Designing a minibinder against LmbU

The target is LmbU, from Actinomycetes, possibly as a single domain.

Target sequence: MPFDSCRELGCRVALVANCSAWWLGDWLVYGEEAYDDRYEQAIADTELGYQTLRNYAWVARKLPMSRRRDTLSFGHHAEVAALPNEEQDAWLARAEQLSWSSNKLRRALRAAKVANRRASGDETSAHTRALKIDVPSERHDRWQSAAQQTNCSVADWIIATLDRAASEELNT

Starting binder sequence: GEPELRERERRWAEIARRAAEHPEEIEQVGDELADLKDEVMGSQPDDAEQAGRSFNLLVGMHLLLHANPDLARAFNRAERRR

Every structure and outcome here is a computer prediction, with no laboratory measurement behind it.

1. Problem: The starting binder is the first parent, meaning the best design so far. What happens when its Ala51 goes to Val, His66 to Phe and Ala72 to Ser? Solution: The swaps are predicted to impair binding severely. In the parent's third helix, Ala51 rests against the target's Tyr35 and Tyr39, and His66 against its Ala17, while Ala72 has no lasting contact. The candidate cannot be placed reliably on the target. Branched valine may crowd the tyrosines, but any swap could be responsible. The parent stays.

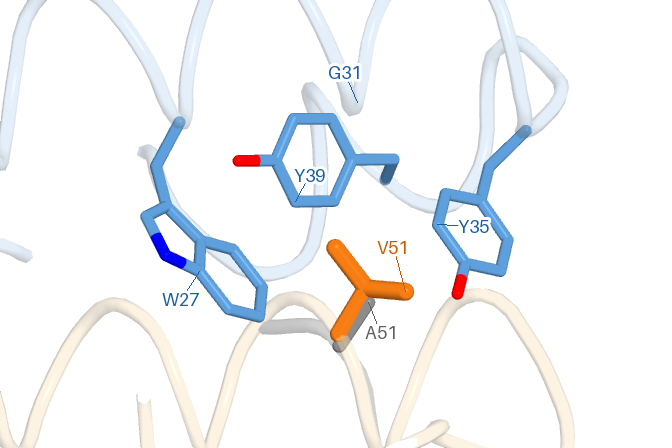
Ala51 to Val, overlaid on the parent's pose near target Trp27, Tyr35 and Tyr39, with the old side chain gray, the new one orange and target residues blue. Only one of the repeated predictions is pictured each time, with dashes for its possible hydrogen bonds; the description keeps to bonds found in a majority of the models.

2. Problem: How does the binder fare with Asn56 to Lys, Phe75 to Ile and Glu79 to Met? Solution: The set is computed to be highly favorable. Lys56 gives up asparagine's faint contact with target Ala42 and Thr46. In the fourth helix, Ile75 only grazes target Val16 and Trp23, where phenylalanine packed, and Met79 begins to brush Trp23. Methionine may suit that ring's surroundings better than charged glutamate, but these contacts hardly explain so large a gain. This candidate becomes the parent.

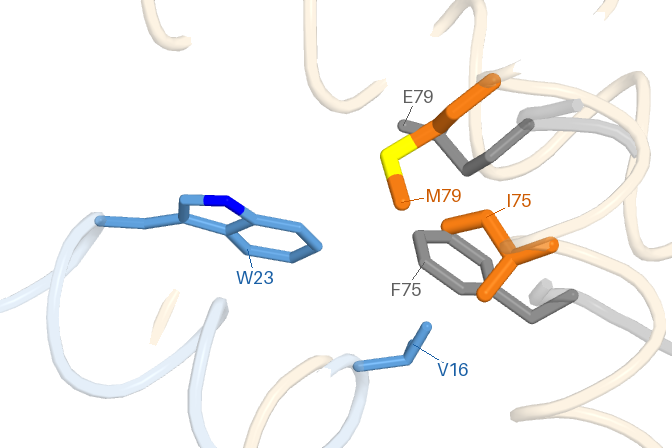
Phe75 to Ile and Glu79 to Met, with target Val16 and Trp23.

3. Problem: What follows from Ser54 to Ile and Asn76 to Trp? Solution: Together they are predicted to be very damaging. Ile54 lies against target Trp27, as serine did, and Trp76 keeps target Val16 while adding Arg12. Both side chains are larger and more hydrophobic, yet their contacts offer no clear reason for the decline. Neither is kept.

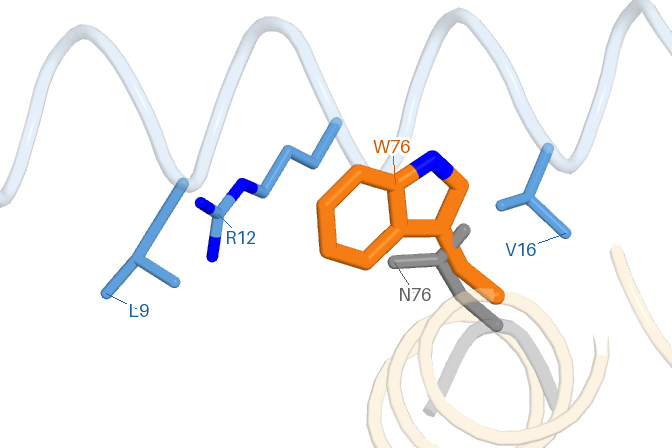
Asn76 to Trp, with target Leu9, Arg12 and Val16.

4. Problem: What is the effect of Ser54 to Met with Val59 to Trp? Solution: This pair is predicted to be very harmful. The parent's Ser54 meets target Trp27, and its Val59 nestles among target Leu24, Thr46 and Leu48. With no trustworthy placement for the candidate, one can only infer that tryptophan, methionine or both may need more room than is available. The parent stands.

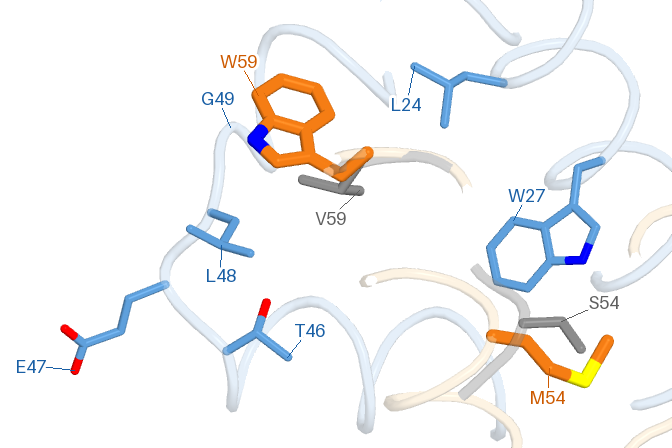
Val59 to Trp and Ser54 to Met, with target Leu24, Trp27, Thr46 and Leu48.

5. Problem: How do Ala48 to Leu and Phe55 to Leu compare with the parent? Solution: They are computed to be unfavorable. The binder's Phe55 fills a largely hydrophobic pocket of target Leu24, Trp27, Leu28, Ile43, Thr46 and Leu53. Leucine no longer reaches Leu24 or Leu53, suggesting a poorer fill. The binder's new Leu48 adds target Tyr35 to alanine's partners, Arg38 and Tyr39, while other contacts come and go. Both swaps are dropped.

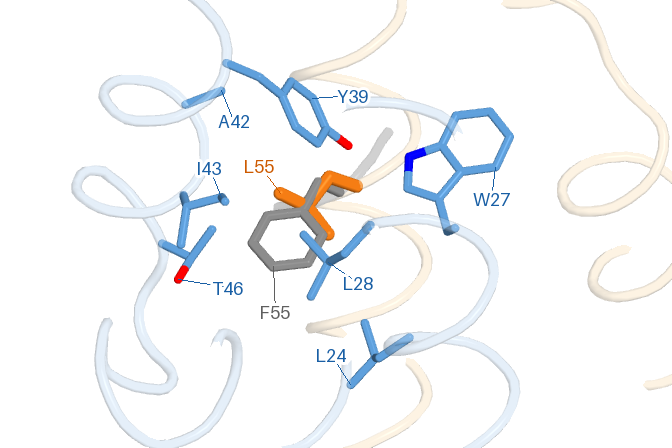
Phe55 to Leu, with target Leu24, Trp27, Leu28 and Ile43.

6. Problem: What about Met41 to Phe together with Phe55 to Val? Solution: The combination is predicted to impair binding. In the second helix, Phe41 extends methionine's contact with target Trp23 to Asp26 and Trp27. Val55 gains target Tyr39 but loses Leu24, Thr46 and Leu53. A smaller residue at 55 again accompanies a decline, which suggests that the pocket prefers the full ring. The parent is retained.

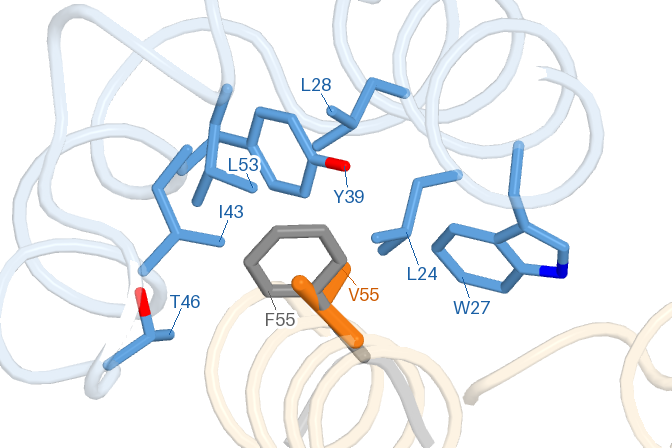
Phe55 to Val, with target Leu24, Trp27, Tyr39, Thr46 and Leu53.

7. Problem: Where do Gln44 to Glu, His66 to Asn and Ile75 to Phe leave the design? Solution: They are predicted to be harmful. Glutamine at loop position 44 skims target Tyr30 and Tyr35, and glutamate only Tyr35. Asn66 loses histidine's hydrogen bond to the backbone of target Ala17, just grazing that residue and Ser20. Phe75 restores packing against target Val16 and Trp23. The contacts single out no cause, and the candidate is set aside.

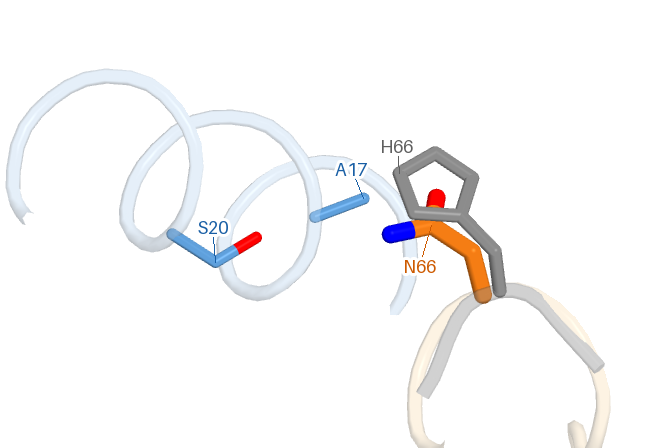
His66 to Asn, with target Ala17 and Ser20.

8. Problem: What comes of Val59 to Phe and Arg80 to Gly? Solution: The result is computed to be strongly unfavorable. Glycine removes a positive charge near target Arg12, but it also tends to destabilize helices. Phenylalanine, like tryptophan earlier, may overfill valine's place beside target Leu24, Thr46 and Leu48. The binding arrangement is too uncertain to test either idea, and the parent remains.

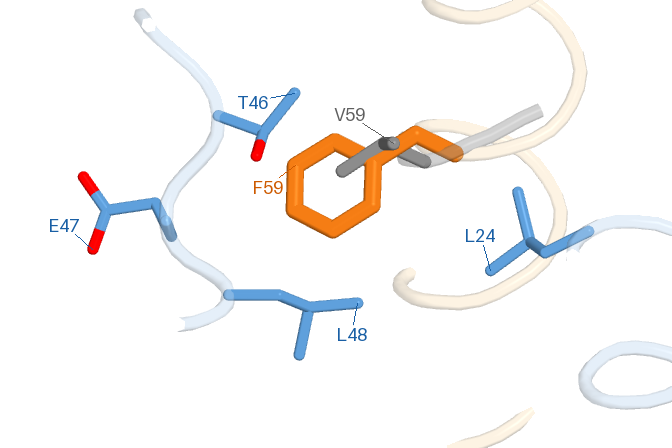
Val59 to Phe, with target Leu24, Thr46, Glu47 and Leu48.

9. Problem: How does the design respond to Leu65 to Tyr and Asn76 to Trp? Solution: Binding is predicted to be greatly impaired. Tyr65 keeps leucine's partner, target Trp23, adds Val16, Cys19 and Ser20, and hydrogen-bonds to the Val16 backbone. Trp76 adds target Leu15 to Val16. However, binder His62 loses target Ala21 and binder Arg73 loses Val13, so the big rings may be displacing their neighbors. The swaps are discarded.

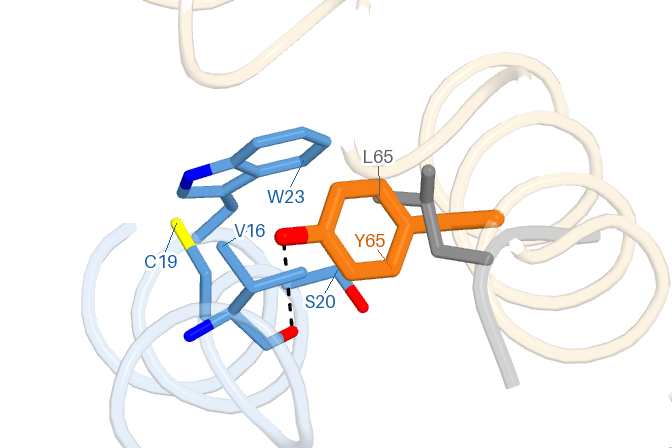
Leu65 to Tyr, with target Val16, Cys19, Ser20 and Trp23.

10. Problem: What do Leu58 to Phe and Leu63 to Gly do? Solution: They are predicted to be severely damaging. These third-helix leucines lie against target Trp27 and Glu47, respectively, and no dependable complex emerges once they are replaced. A rigid ring may fit poorly beside the tryptophan, while glycine removes a side chain and may loosen the helix. The parent is unchanged.

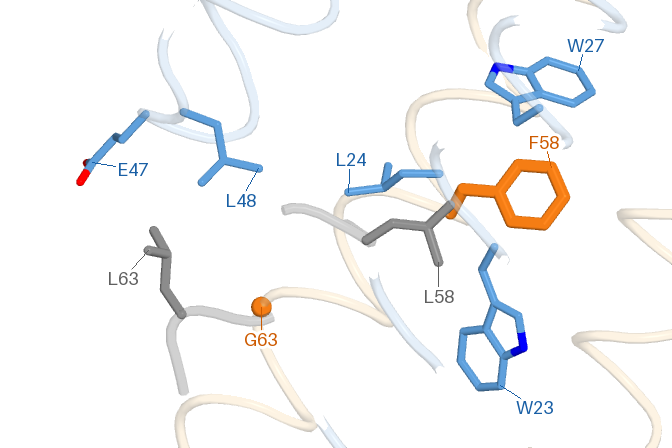
Leu58 to Phe and Leu63 to Gly, with target Trp23, Leu24, Trp27 and Glu47.

11. Problem: How does Phe55 to Asn perform alongside Arg80 to Lys? Solution: The pair is computed to be highly unfavorable. The candidate's position on the target is unresolved. Lysine preserves the positive charge near target Arg12, whereas asparagine offers a small polar group to the hydrophobic pocket around target Trp27, Leu28 and Ile43. That mismatch is the likelier cause, though it is not isolated. Neither swap is adopted.

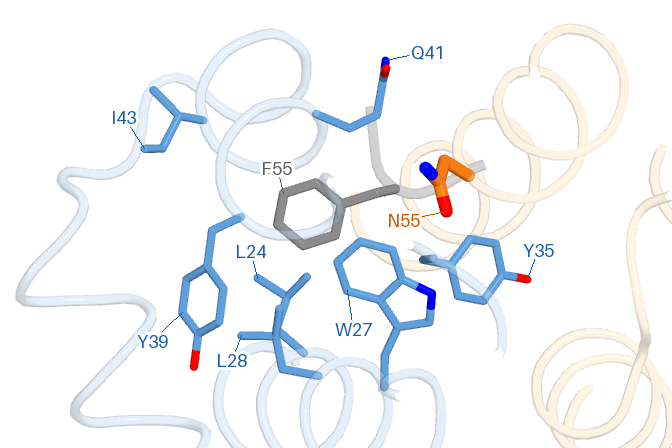
Phe55 to Asn, with target Leu24, Trp27, Leu28 and Ile43.

12. Problem: What happens with Val40 to His and His62 to Leu? Solution: These swaps are predicted to be very harmful. Val40 only brushes target Trp27, but His62 hydrogen-bonds to target Ser20 and fits against Ala21, Leu24, Leu48 and Tyr56. Leucine's side chain cannot make that bond, which may be why the candidate finds no convincing seat. The parent carries on.

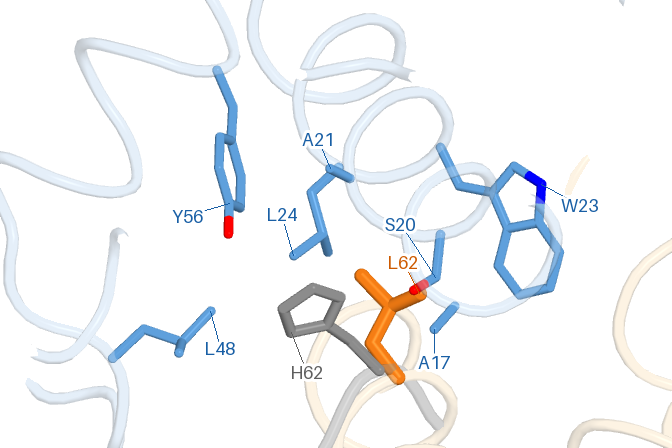
His62 to Leu, overlaid on the parent's pose near target Ser20, Ala21, Leu24 and Tyr56.

13. Problem: What is the outcome of Gln44 to Pro, Lys56 to Asn and Asn76 to Ser? Solution: The trio is predicted to impair binding sharply. Pro44 keeps a light touch on target Tyr30 but not Tyr35, Asn56 again grazes target Ala42 and Thr46, and Ser76 meets target Val16 as asparagine did. Such small shifts do not explain the drop. All three are left behind.

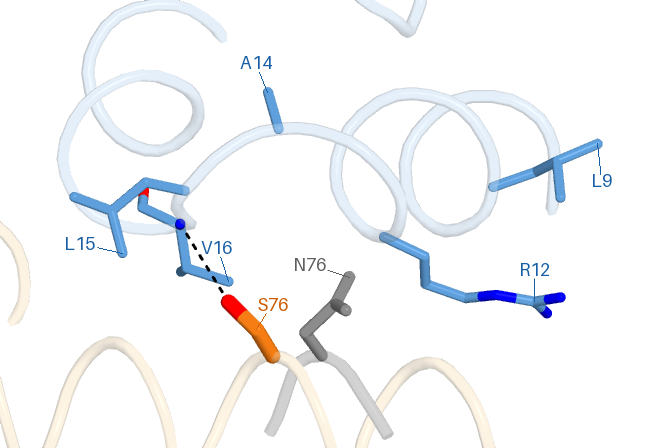
Asn76 to Ser, with target Arg12, Leu15 and Val16.

14. Problem: How do Leu65 to Ile and Ile75 to Lys fare? Solution: They are computed to be very unfavorable. In the parent, Leu65 packs against target Trp23, and Ile75 lightly touches Trp23 and Val16. Lysine would bring a charge to this nonpolar patch, and isoleucine branches closer to the backbone than leucine. Either might interfere, but the modelled complex is too uncertain to tell. The parent holds.

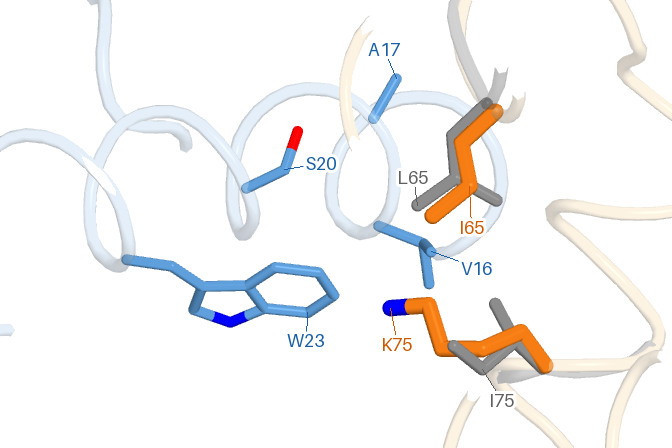
Leu65 to Ile and Ile75 to Lys, overlaid on the parent's pose near target Val16 and Trp23.

15. Problem: What results from Leu58 to Ala with Arg80 to Lys? Solution: The change is predicted to be highly damaging. No reliable binding arrangement appears. Alanine probably cannot cover target Trp27 as leucine does, and the earlier phenylalanine candidate also hints that size and shape matter at 58. Still, Lys80, replacing the arginine near target Arg12, has now featured in two steep declines and cannot be cleared. Both swaps are rejected.

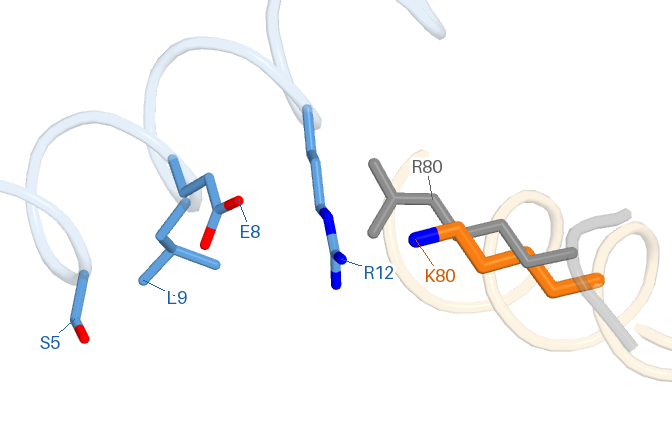
Arg80 to Lys, with target Glu8, Leu9 and Arg12.

16. Problem: What do Gly52 to Ala and His66 to Gln bring? Solution: They are predicted to improve binding. Ala52 grazes target Tyr39, Ala42 and Ile43, just as glycine did. Gln66 has no steady contact, so histidine's backbone hydrogen bond to target Ala17 is evidently dispensable here. The contacts do not account for the gain, though alanine may stabilize the third helix. This candidate is the new parent.

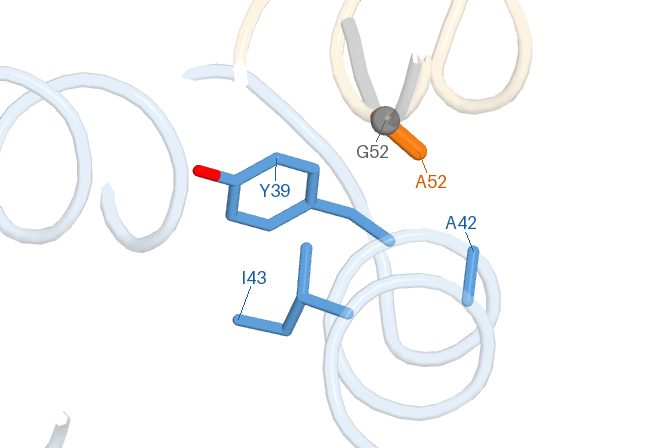
Gly52 to Ala, with target Tyr39, Ala42 and Ile43.

17. Problem: How does the binder do with Gln44 to Pro and Ala48 to Pro? Solution: The pair is predicted to be advantageous. Pro44 packs against target Trp27 and Tyr30, where glutamine only skimmed Tyr30 and Tyr35. Pro48 keeps target Tyr39 but releases Tyr35 and Arg38, and binder Ile75 settles against target Trp23. The prolines may stiffen the loop and the start of the third helix. Pro44 also appeared in candidate 13, so its value may depend on the accompanying swaps. Both are kept.

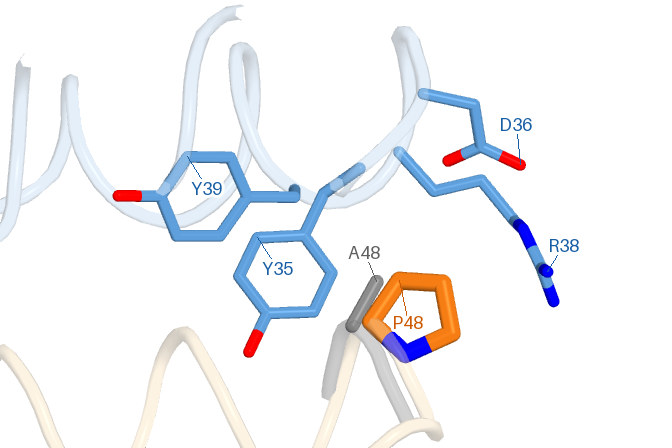
Ala48 to Pro, with target Tyr35, Arg38 and Tyr39.

Candidate 17 is the best design overall, with a confidently modelled interface and predicted binding far better than the start's. It carries Gln44 to Pro, Ala48 to Pro, Gly52 to Ala, Asn56 to Lys, His66 to Gln, Phe75 to Ile and Glu79 to Met.

Final binder sequence: GEPELRERERRWAEIARRAAEHPEEIEQVGDELADLKDEVMGSPPDDPEQAARSFKLLVGMHLLLQANPDLARAINRAMRRR

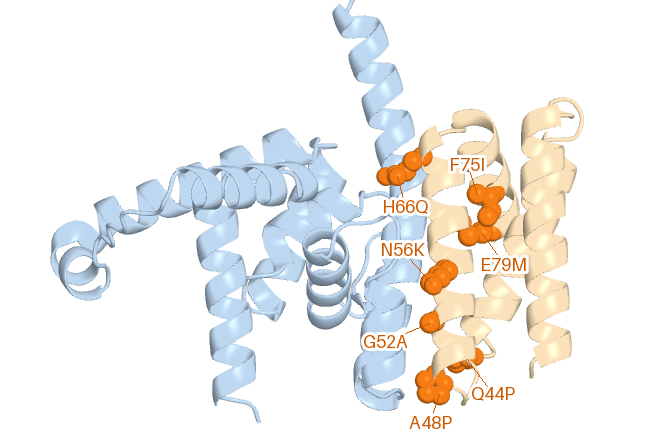
The whole final complex, with the target pale blue, the binder pale orange and side chains that differ from the start as orange spheres.

What does LmbU want from a binder? The predictions favor a third helix with an aromatic ring at 55 filling the target's hydrophobic pocket, a compact valine at 59, and a histidine at 62 that hydrogen-bonds to target Ser20 and Tyr56. They favor covering target Trp27 with binder Ser54, Leu58 and prolines at 44 and 45, the latter also making a backbone hydrogen bond to target Tyr35. Target Trp23 is surrounded by the mostly nonpolar side chains of binder Lys37, Met41, Met61, Leu65, Ile75 and Met79. Small binder residues, Pro48, Ala51 and Ala52, suit the surface around target Tyr39 and Ala42.

Since swaps always come in groups, the cautions are inferences. The predictions disfavor smaller or polar residues at binder position 55, large rings at 59, 65 or 76, bulkier residues at 54, replacing Leu58 or His62, a charge at 75, and new glycines within helices.